# Side-chain replacements in a nanobody against a plasmid stabilization protein

Our target is a bacterial plasmid stabilization protein: MKSVPIMAYRVDLTERAARDLTRLYQTINAADSTLARAWFNGLETVILSLDEHPARGAAVPEDDTLRQLLHGRKGHRYRIIYAIDETNRVVTVLHIRHGSRDAFMPDEPA

Our starting nanobody, numbered sequentially along its chain, is: EVQLVESGGGVVQPGGSLRLSCVASRIISGNSPMAWYRQTPGNQRDWLATIFFSGATNYADSVKGRFTVSRDNAKNTVYLQMNSLRPEDTALYYCRDRATGYWGQGTLVTVSS

Predicted complex (target, then binder):
Amino acid sequence: MKSVPIMAYRVDLTERAARDLTRLYQTINAADSTLARAWFNGLETVILSLDEHPARGAAVPEDDTLRQLLHGRKGHRYRIIYAIDETNRVVTVLHIRHGSRDAFMPDEPA
Amino acid sequence: EVQLVESGGGVVQPGGSLRLSCVASRIISGNSPMAWYRQTPGNQRDWLATIFFSGATNYADSVKGRFTVSRDNAKNTVYLQMNSLRPEDTALYYCRDRATGYWGQGTLVTVSS
Repeated sequence: MKSVPIMAYRVDLTERAARDLTRLYQTINAADSTLARAWFNGLETVILSLDEHPARGAAVPEDDTLRQLLHGRKGHRYRIIYAIDETNRVVTVLHIRHGSRDAFMPDEPA
Repeated sequence: EVQLVESGGGVVQPGGSLRLSCVASRIISGNSPMAWYRQTPGNQRDWLATIFFSGATNYADSVKGRFTVSRDNAKNTVYLQMNSLRPEDTALYYCRDRATGYWGQGTLVTVSS
């Protein structure tokens, strides 16, 4: 990453979100596919971009206390689901989910 | 069986440098976010830096510009290069696999004259 943002938010992941990233990397075979790896790197760039203006994400339909960004094209889109702690200026990424597979349930374990 | 092993800690003078290593014996080639933390006696572990799978990095303000995290996928290793060390950097340093939640056992860094 070449730029150093001036923004104040720390971007953190739950263990669940980190597992989601690892599974996705494996599922799309990013180790062996240049195209898949570039797509995955784009996803991580979007995650890190939450250090600025994290309120730009849409409310999660299943739970309006959470926000989301989308990565990917129609039919193969992933939801980056996160919470903003304005007091501590931390954005916590909770899940990375396929957009059209299953509804996110707010009480799912982290 | 051994998941994460930190090494490279030691005693250095203020202004010195150290490079810590975190070697994973399996699975952690380059597909898990990895993070470094440190802990002083009587306190919680403080997050220092994260390196994402793409190689993108994020740092705590207290170490930004002095510490650099990197990874070598061929060796299943993550590094923490620590420059311009200060006495307040004295701590036990841990790496953590963010996907599994596993911690290493830690490596001690002491900065004193």

The structures and binding effects we discuss, however plausible, are computed rather than measured.

## 1. F53I

We begin in the nanobody's CDR2 with F53I, which is predicted to bind far worse. In the parent sequence, F53 rests against the target's Y25 and F40 and makes a backbone hydrogen bond with its E44. Isoleucine is still hydrophobic, but the variant cannot be placed reliably on the target. In this sequence, at least, the broad aromatic ring seems to matter, and F53 stays.

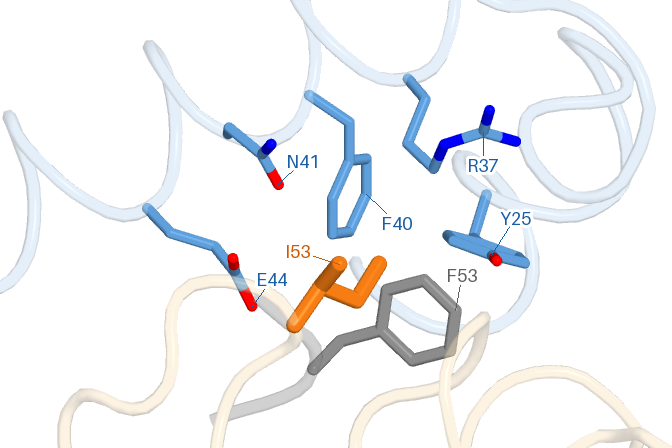
F53I near target Y25, F40 and E44, with the old side chain gray, the new one orange and the target's residues blue. Here and below, any dashes link polar atoms that lie close in one sampled model; only those that persist from model to model count as bonds in the text.

## 2. P33H/A99W

P33H/A99W, spanning CDR1 and CDR3, is predicted to be severely damaging. Both original residues are small and lie against target A18, with A99 also meeting target R19. With two aromatic rings in their place, no dependable complex emerges. There may be too little room beside this helix, although we cannot say which replacement is responsible.

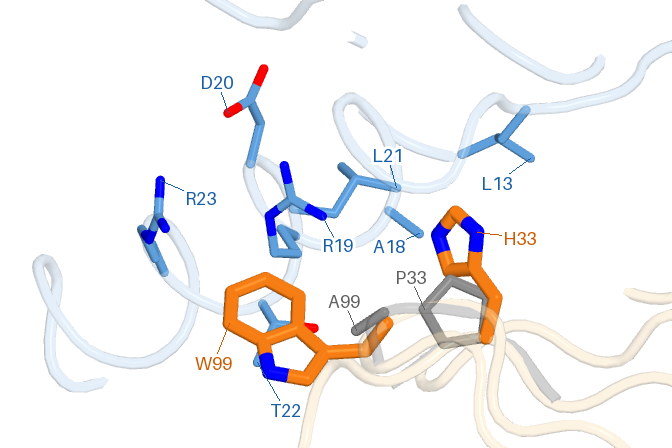
P33H/A99W laid onto the parent pose, near target L13, A18, R19 and T22.

## 3. R96K/R98F

With R96K/R98F in CDR3, predicted affinity decreases sharply. R96 forms a salt bridge with target E15, while R98 pairs with target D12 and hydrogen-bonds to the backbone of target L13. Lysine keeps a positive charge with a shorter reach, and phenylalanine offers neither charge nor a hydrogen-bond donor. The variant's position becomes uncertain, plausibly because this polar network is disrupted.

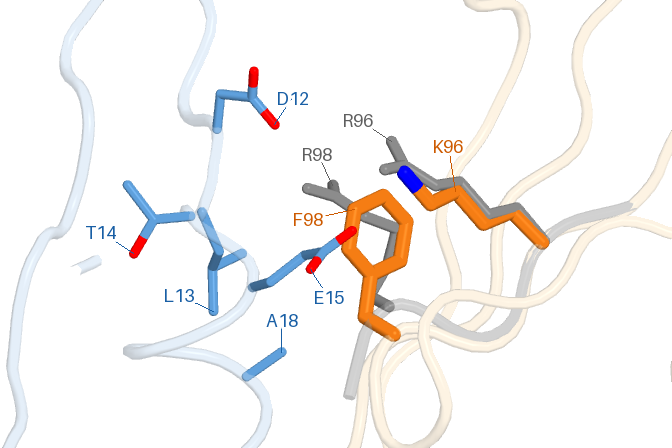
R96K/R98F laid onto the parent pose, beside target D12, L13 and E15.

## 4. F53R/N58I

Back in CDR2, F53R/N58I is expected to reduce affinity greatly. The first replacement brings a charge to the aromatic patch formed by target Y25 and F40. The second removes an amide that only grazes target V11 and L48. Burying arginine could be costly, but with two changes and no trustworthy pose, that remains a guess.

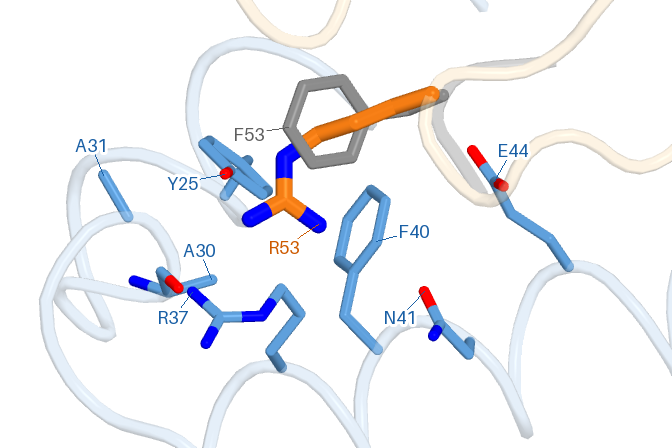
F53R overlaid on the parent pose, with target Y25, R37, F40 and E44.

## 5. R98L

The single CDR3 replacement R98L is predicted to weaken binding drastically. Leucine can reproduce neither the salt bridge to target D12 nor the hydrogen bond to the target's L13 backbone, and the model finds no convincing arrangement. Since the nanobody's R96 is untouched, we can infer that R98 matters in its own right.

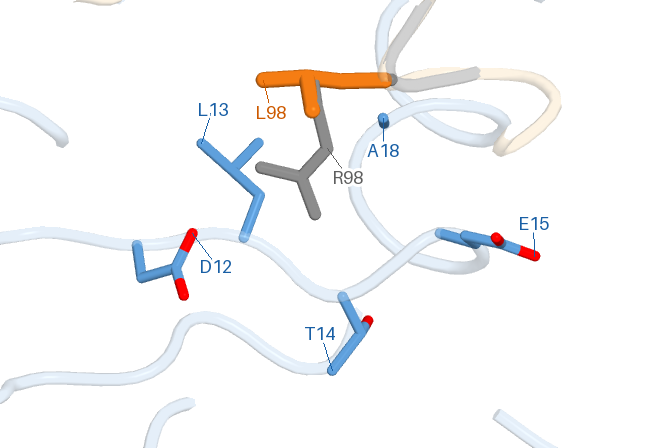
R98L overlaid on the parent pose, next to target D12, L13 and E15.

## 6. P33R/F53N

Next comes P33R/F53N, in CDR1 and CDR2, which is predicted to bind much worse. A long, charged side chain replaces the compact proline against target A18, and a small amide replaces the ring against target Y25 and F40. We get no reliable complex. Crowding at the first site or lost hydrophobic packing at the second could each account for that.

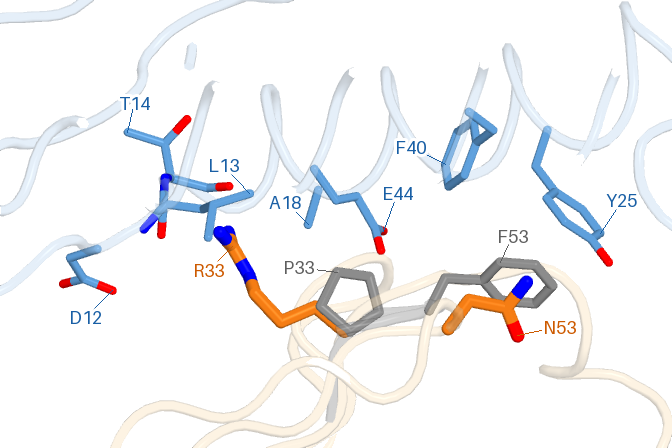
P33R/F53N laid onto the parent pose, among target L13, A18, Y25 and F40.

## 7. S54K

For S54K in CDR2, predicted affinity decreases steeply. S54 sits against target N41 and holds target E44 through both backbone and side-chain hydrogen bonds. You might expect lysine to suit a nearby glutamate, yet the variant has no well-defined pose. A short hydroxyl probably fits this spot in a way that a long, flexible amine cannot.

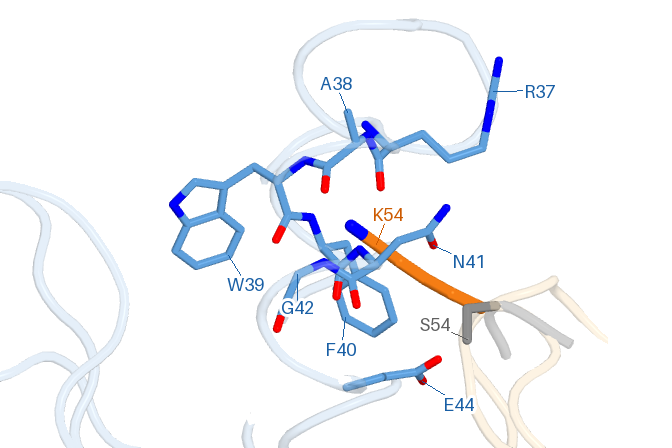
S54K superimposed on the parent pose, beside target R37, N41 and E44.

## 8. N31I/N58K

N31I/N58K is predicted to be highly damaging. N31, in CDR1, makes a backbone hydrogen bond with target T22 and leans on target Y25, while N58, in CDR2, lies at the edge of target V11 and L48. Lysine may be unwelcome beside those hydrophobic residues, but the variant's placement is unresolved and we cannot separate the two effects.

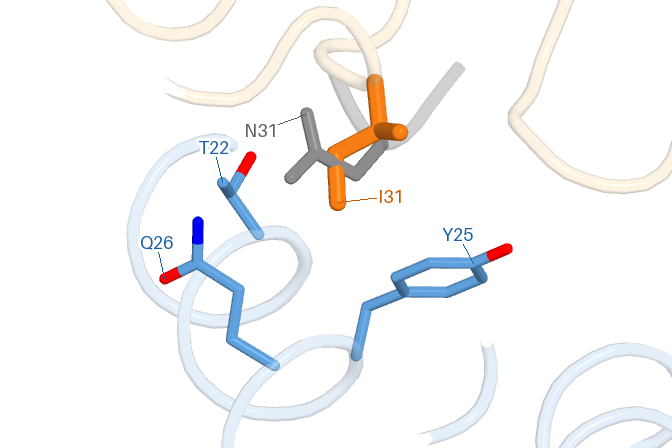
N31I with target T22, Y25 and Q26.

## 9. F52E

F52E, in CDR2, is expected to reduce affinity severely. The phenylalanine lies across target L13, E44 and L48. Glutamate would put a negative charge beside two leucines and another glutamate, likely trading hydrophobic burial for repulsion. No credible pose results, and the starting nanobody remains our parent sequence.

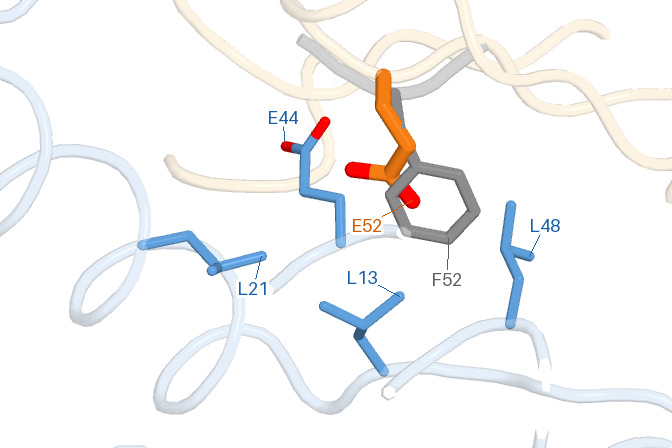
F52E laid onto the parent pose, facing target L13, L21, E44 and L48.

## 10. N31V/T100Y

N31V/T100Y, in CDR1 and CDR3, is predicted to bind far better and becomes the parent sequence. V31 keeps the backbone hydrogen bond with target T22, though not the packing against target Y25. Position 100 exchanges a glancing contact with target E15 for one with T22.

Next door, the nanobody's A99 gains a backbone hydrogen bond with target R19. The pair may help the loops settle against this helix, but the direct contacts explain little of so large a gain, and neither replacement can take the credit alone.

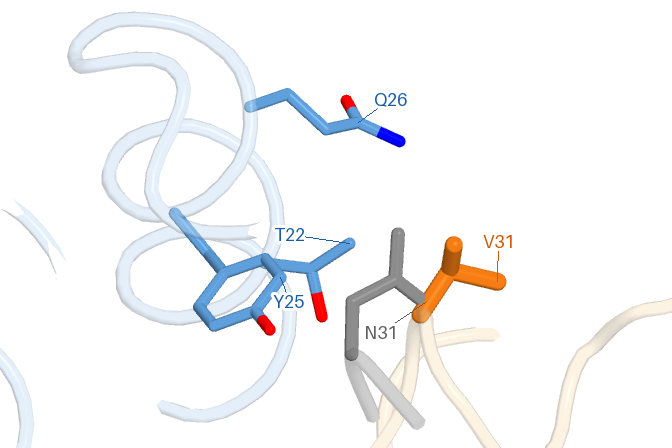
N31V beside target T22, Y25 and Q26.

## 11. S32D

Adding S32D in CDR1 is predicted to weaken binding, so we keep serine. Where S32 only brushes target T22, aspartate hydrogen-bonds to it, and the nanobody's F52 gains packing against target I47. However, the nanobody's V31 trades its backbone hydrogen bond with T22 for simple packing. That loss, or the cost of stripping water from a carboxylate, may outweigh the gains.

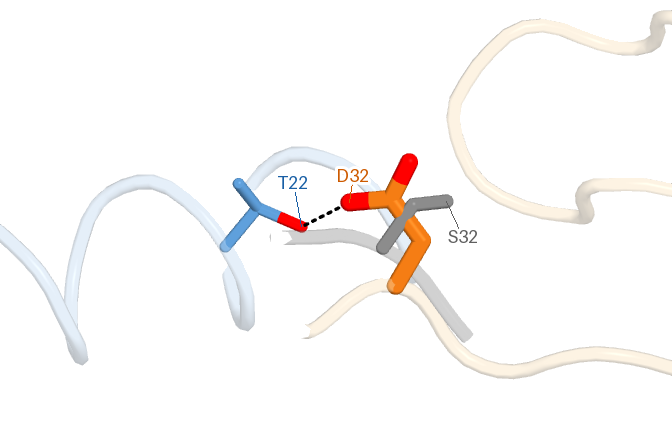
S32D next to target T22.

## 12. S54T

S54T, in CDR2, is predicted to bind much worse. Threonine packs against target F40 and N41 and hydrogen-bonds to both N41 and E44, but serine's backbone hydrogen bond with E44 is gone. The extra methyl group may nudge the loop out of position. Notice how much even a conservative replacement can cost at a closely fitted site.

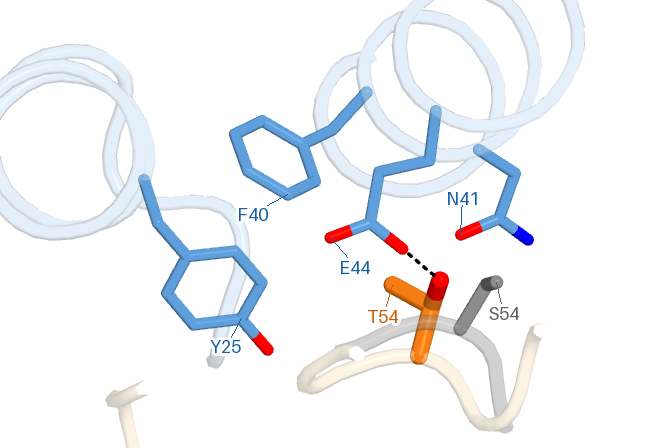
S54T among target Y25, F40, N41 and E44.

## 13. V31T

With V31T in CDR1, predicted affinity decreases. Threonine has nearly the shape of valine, with a hydroxyl in place of one methyl. It loses the backbone hydrogen bond with target T22 and makes only faint contact with T22 and Y25. Perhaps the nonpolar side chain seats this loop better, and V31 stays.

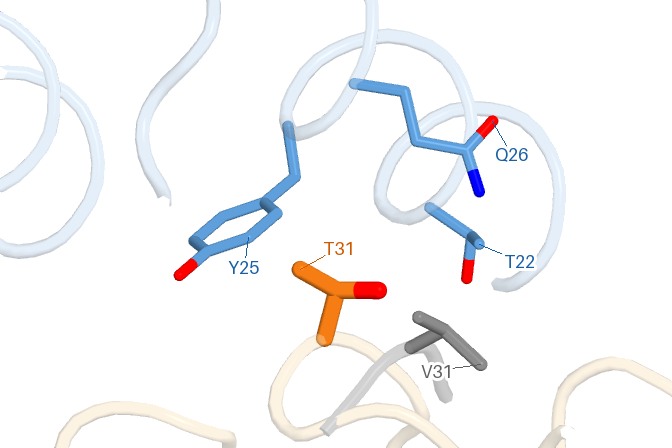
V31T near target T22, Y25 and Q26.

## 14. S54E

S54E, in CDR2, is predicted to be strongly damaging. Glutamate forms a salt bridge with target R37, hydrogen-bonds to target Y25 and packs against both, as well as target N41. That sounds attractive, but serine's hydrogen bonds with target E44 disappear, and a second acid now sits nearby. The new partners apparently cannot make up for E44.

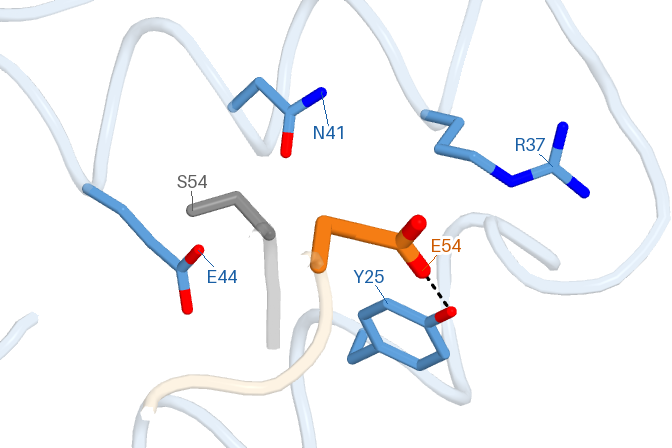
S54E with target Y25, R37, N41 and E44.

## 15. P33S/R98H

P33S/R98H, in CDR1 and CDR3, is expected to reduce affinity dramatically. P33 now only skims target L13, A18 and T22, though its ring may stiffen the loop. Histidine is shorter than arginine and mostly neutral, so it is poorly suited to R98's bonds with target D12 and L13. The variant finds no settled position, echoing R98L, although the serine may contribute too.

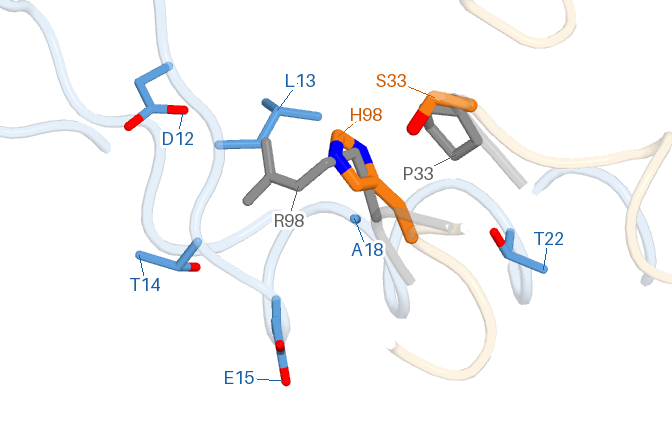
P33S/R98H laid onto the parent pose, near target D12, L13, A18 and T22.

## 16. G30I/A99N

G30I/A99N, in the same two loops, is predicted to bind far worse. In the parent sequence, G30 lightly touches target Y25, while A99 nestles against target A18 and R19 and makes a backbone hydrogen bond with R19. The variant adopts a different pose, where neither new residue keeps a steady contact. One or both larger side chains may not fit the original arrangement.

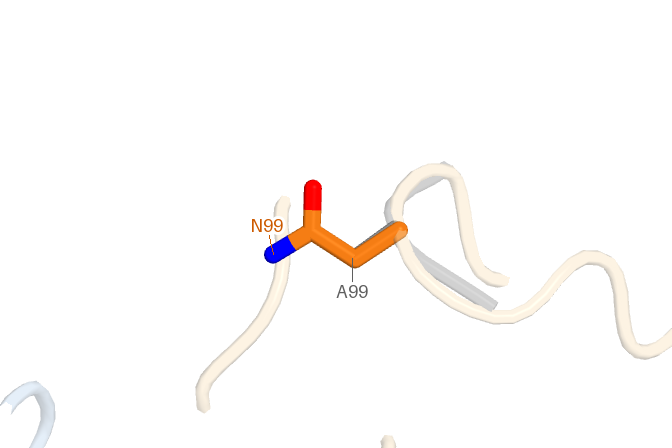
A99N with the parent nanobody laid onto the variant's pose, and no target residue close enough to draw.

## 17. Y100S

Y100S, in CDR3, is predicted to weaken binding, and the tyrosine stays. Directly, we only swap a marginal contact with target T22 for one with target E15. Elsewhere, though, the nanobody loses the backbone hydrogen bonds from V31 to target T22 and from A99 to target R19. This suggests that tyrosine helps indirectly, by supporting the loops' positions.

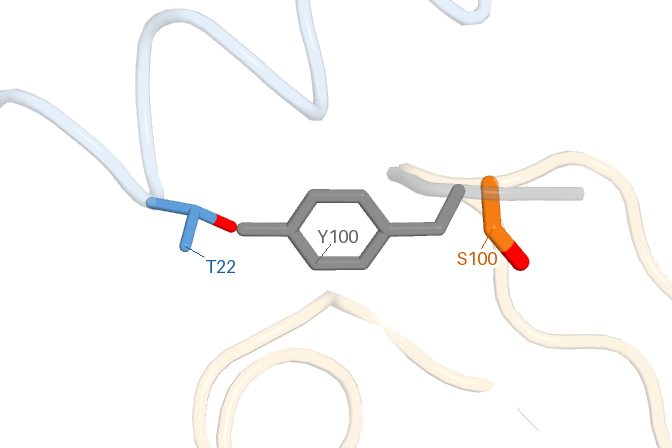
Y100S beside target T22.

## 18. F53I

F53I, now made alongside V31 and Y100, is predicted to strengthen binding and joins the parent sequence. Here F53 packs against target L21, T22, Y25, F40 and E44. Isoleucine retains the packing with L21, Y25 and F40 and the backbone hydrogen bond with E44, while the nanobody's S54 gains packing against E44.

Recall that this same replacement is predicted to be very damaging in the starting nanobody. Perhaps N31V/T100Y steadies the complex enough that the ring becomes dispensable, and a smaller side chain lets CDR2 sit closer.

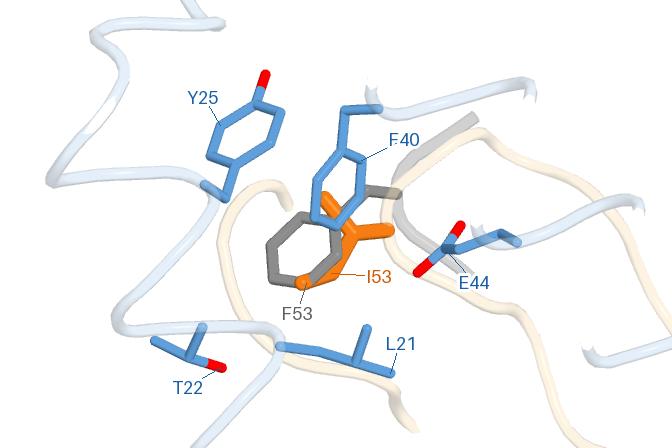
F53I among target L21, T22, Y25, F40 and E44.

## 19. S54D/Y100G

With S54D/Y100G, in CDR2 and CDR3, predicted affinity decreases sharply. Aspartate puts a negative charge where serine bonds to target E44, and glycine removes the ring that now rests on target R19. Either could explain why no reliable pose is found, and we keep neither.

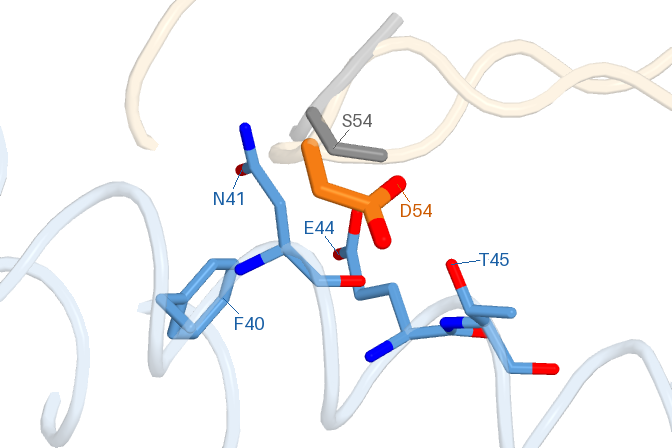
S54D overlaid on the parent pose, near target F40, N41, E44 and T45.

## What this target wants from a binder

Our best design carries N31V/F53I/T100Y. It has a confidently modelled interface and is predicted to bind far better than the starting nanobody.

Its sequence is: EVQLVESGGGVVQPGGSLRLSCVASRIISGVSPMAWYRQTPGNQRDWLATIFISGATNYADSVKGRFTVSRDNAKNTVYLQMNSLRPEDTALYYCRDRAYGYWGQGTLVTVSS

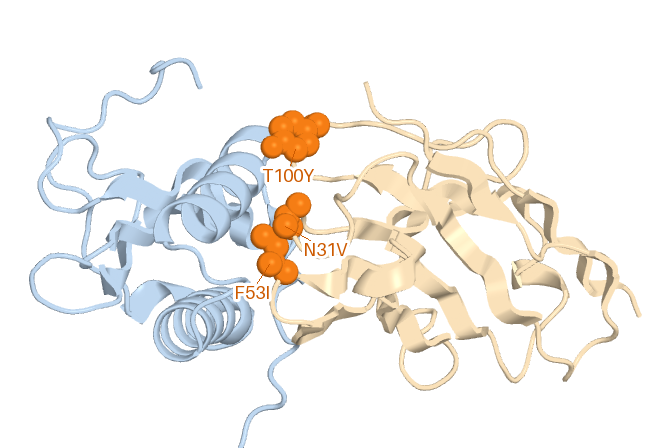
The whole final complex, with the target pale blue, the nanobody pale orange and the side chains of N31V/F53I/T100Y as orange spheres.

The predictions favor two polar anchors on the nanobody: arginine at 98 for target D12 and the L13 backbone, and serine at 54 for target E44. They also favor a hydrophobic center, with F52 against target L13 and L48, and position 53 against target L21, Y25 and F40. Phenylalanine is preferred at 53 in the starting sequence, and isoleucine once V31 and Y100 are present.

Along the target helix running from A18 to Y25, they favor the nanobody's compact P33 and A99 together with V31 and Y100, an arrangement that makes backbone hydrogen bonds with target R19 and T22. The nanobody's W47 meets target R10, and its N58 meets target V11 and L48, though no variant isolates their contributions.

The predictions argue against charge in the hydrophobic center, losing arginine at 98, and larger or charged residues at 54. Bulk at 33 or 99 also looks unfavorable, although that evidence comes only from paired replacements. Above all, they favor preserving the backbone hydrogen bonds over adding side-chain contacts at their expense.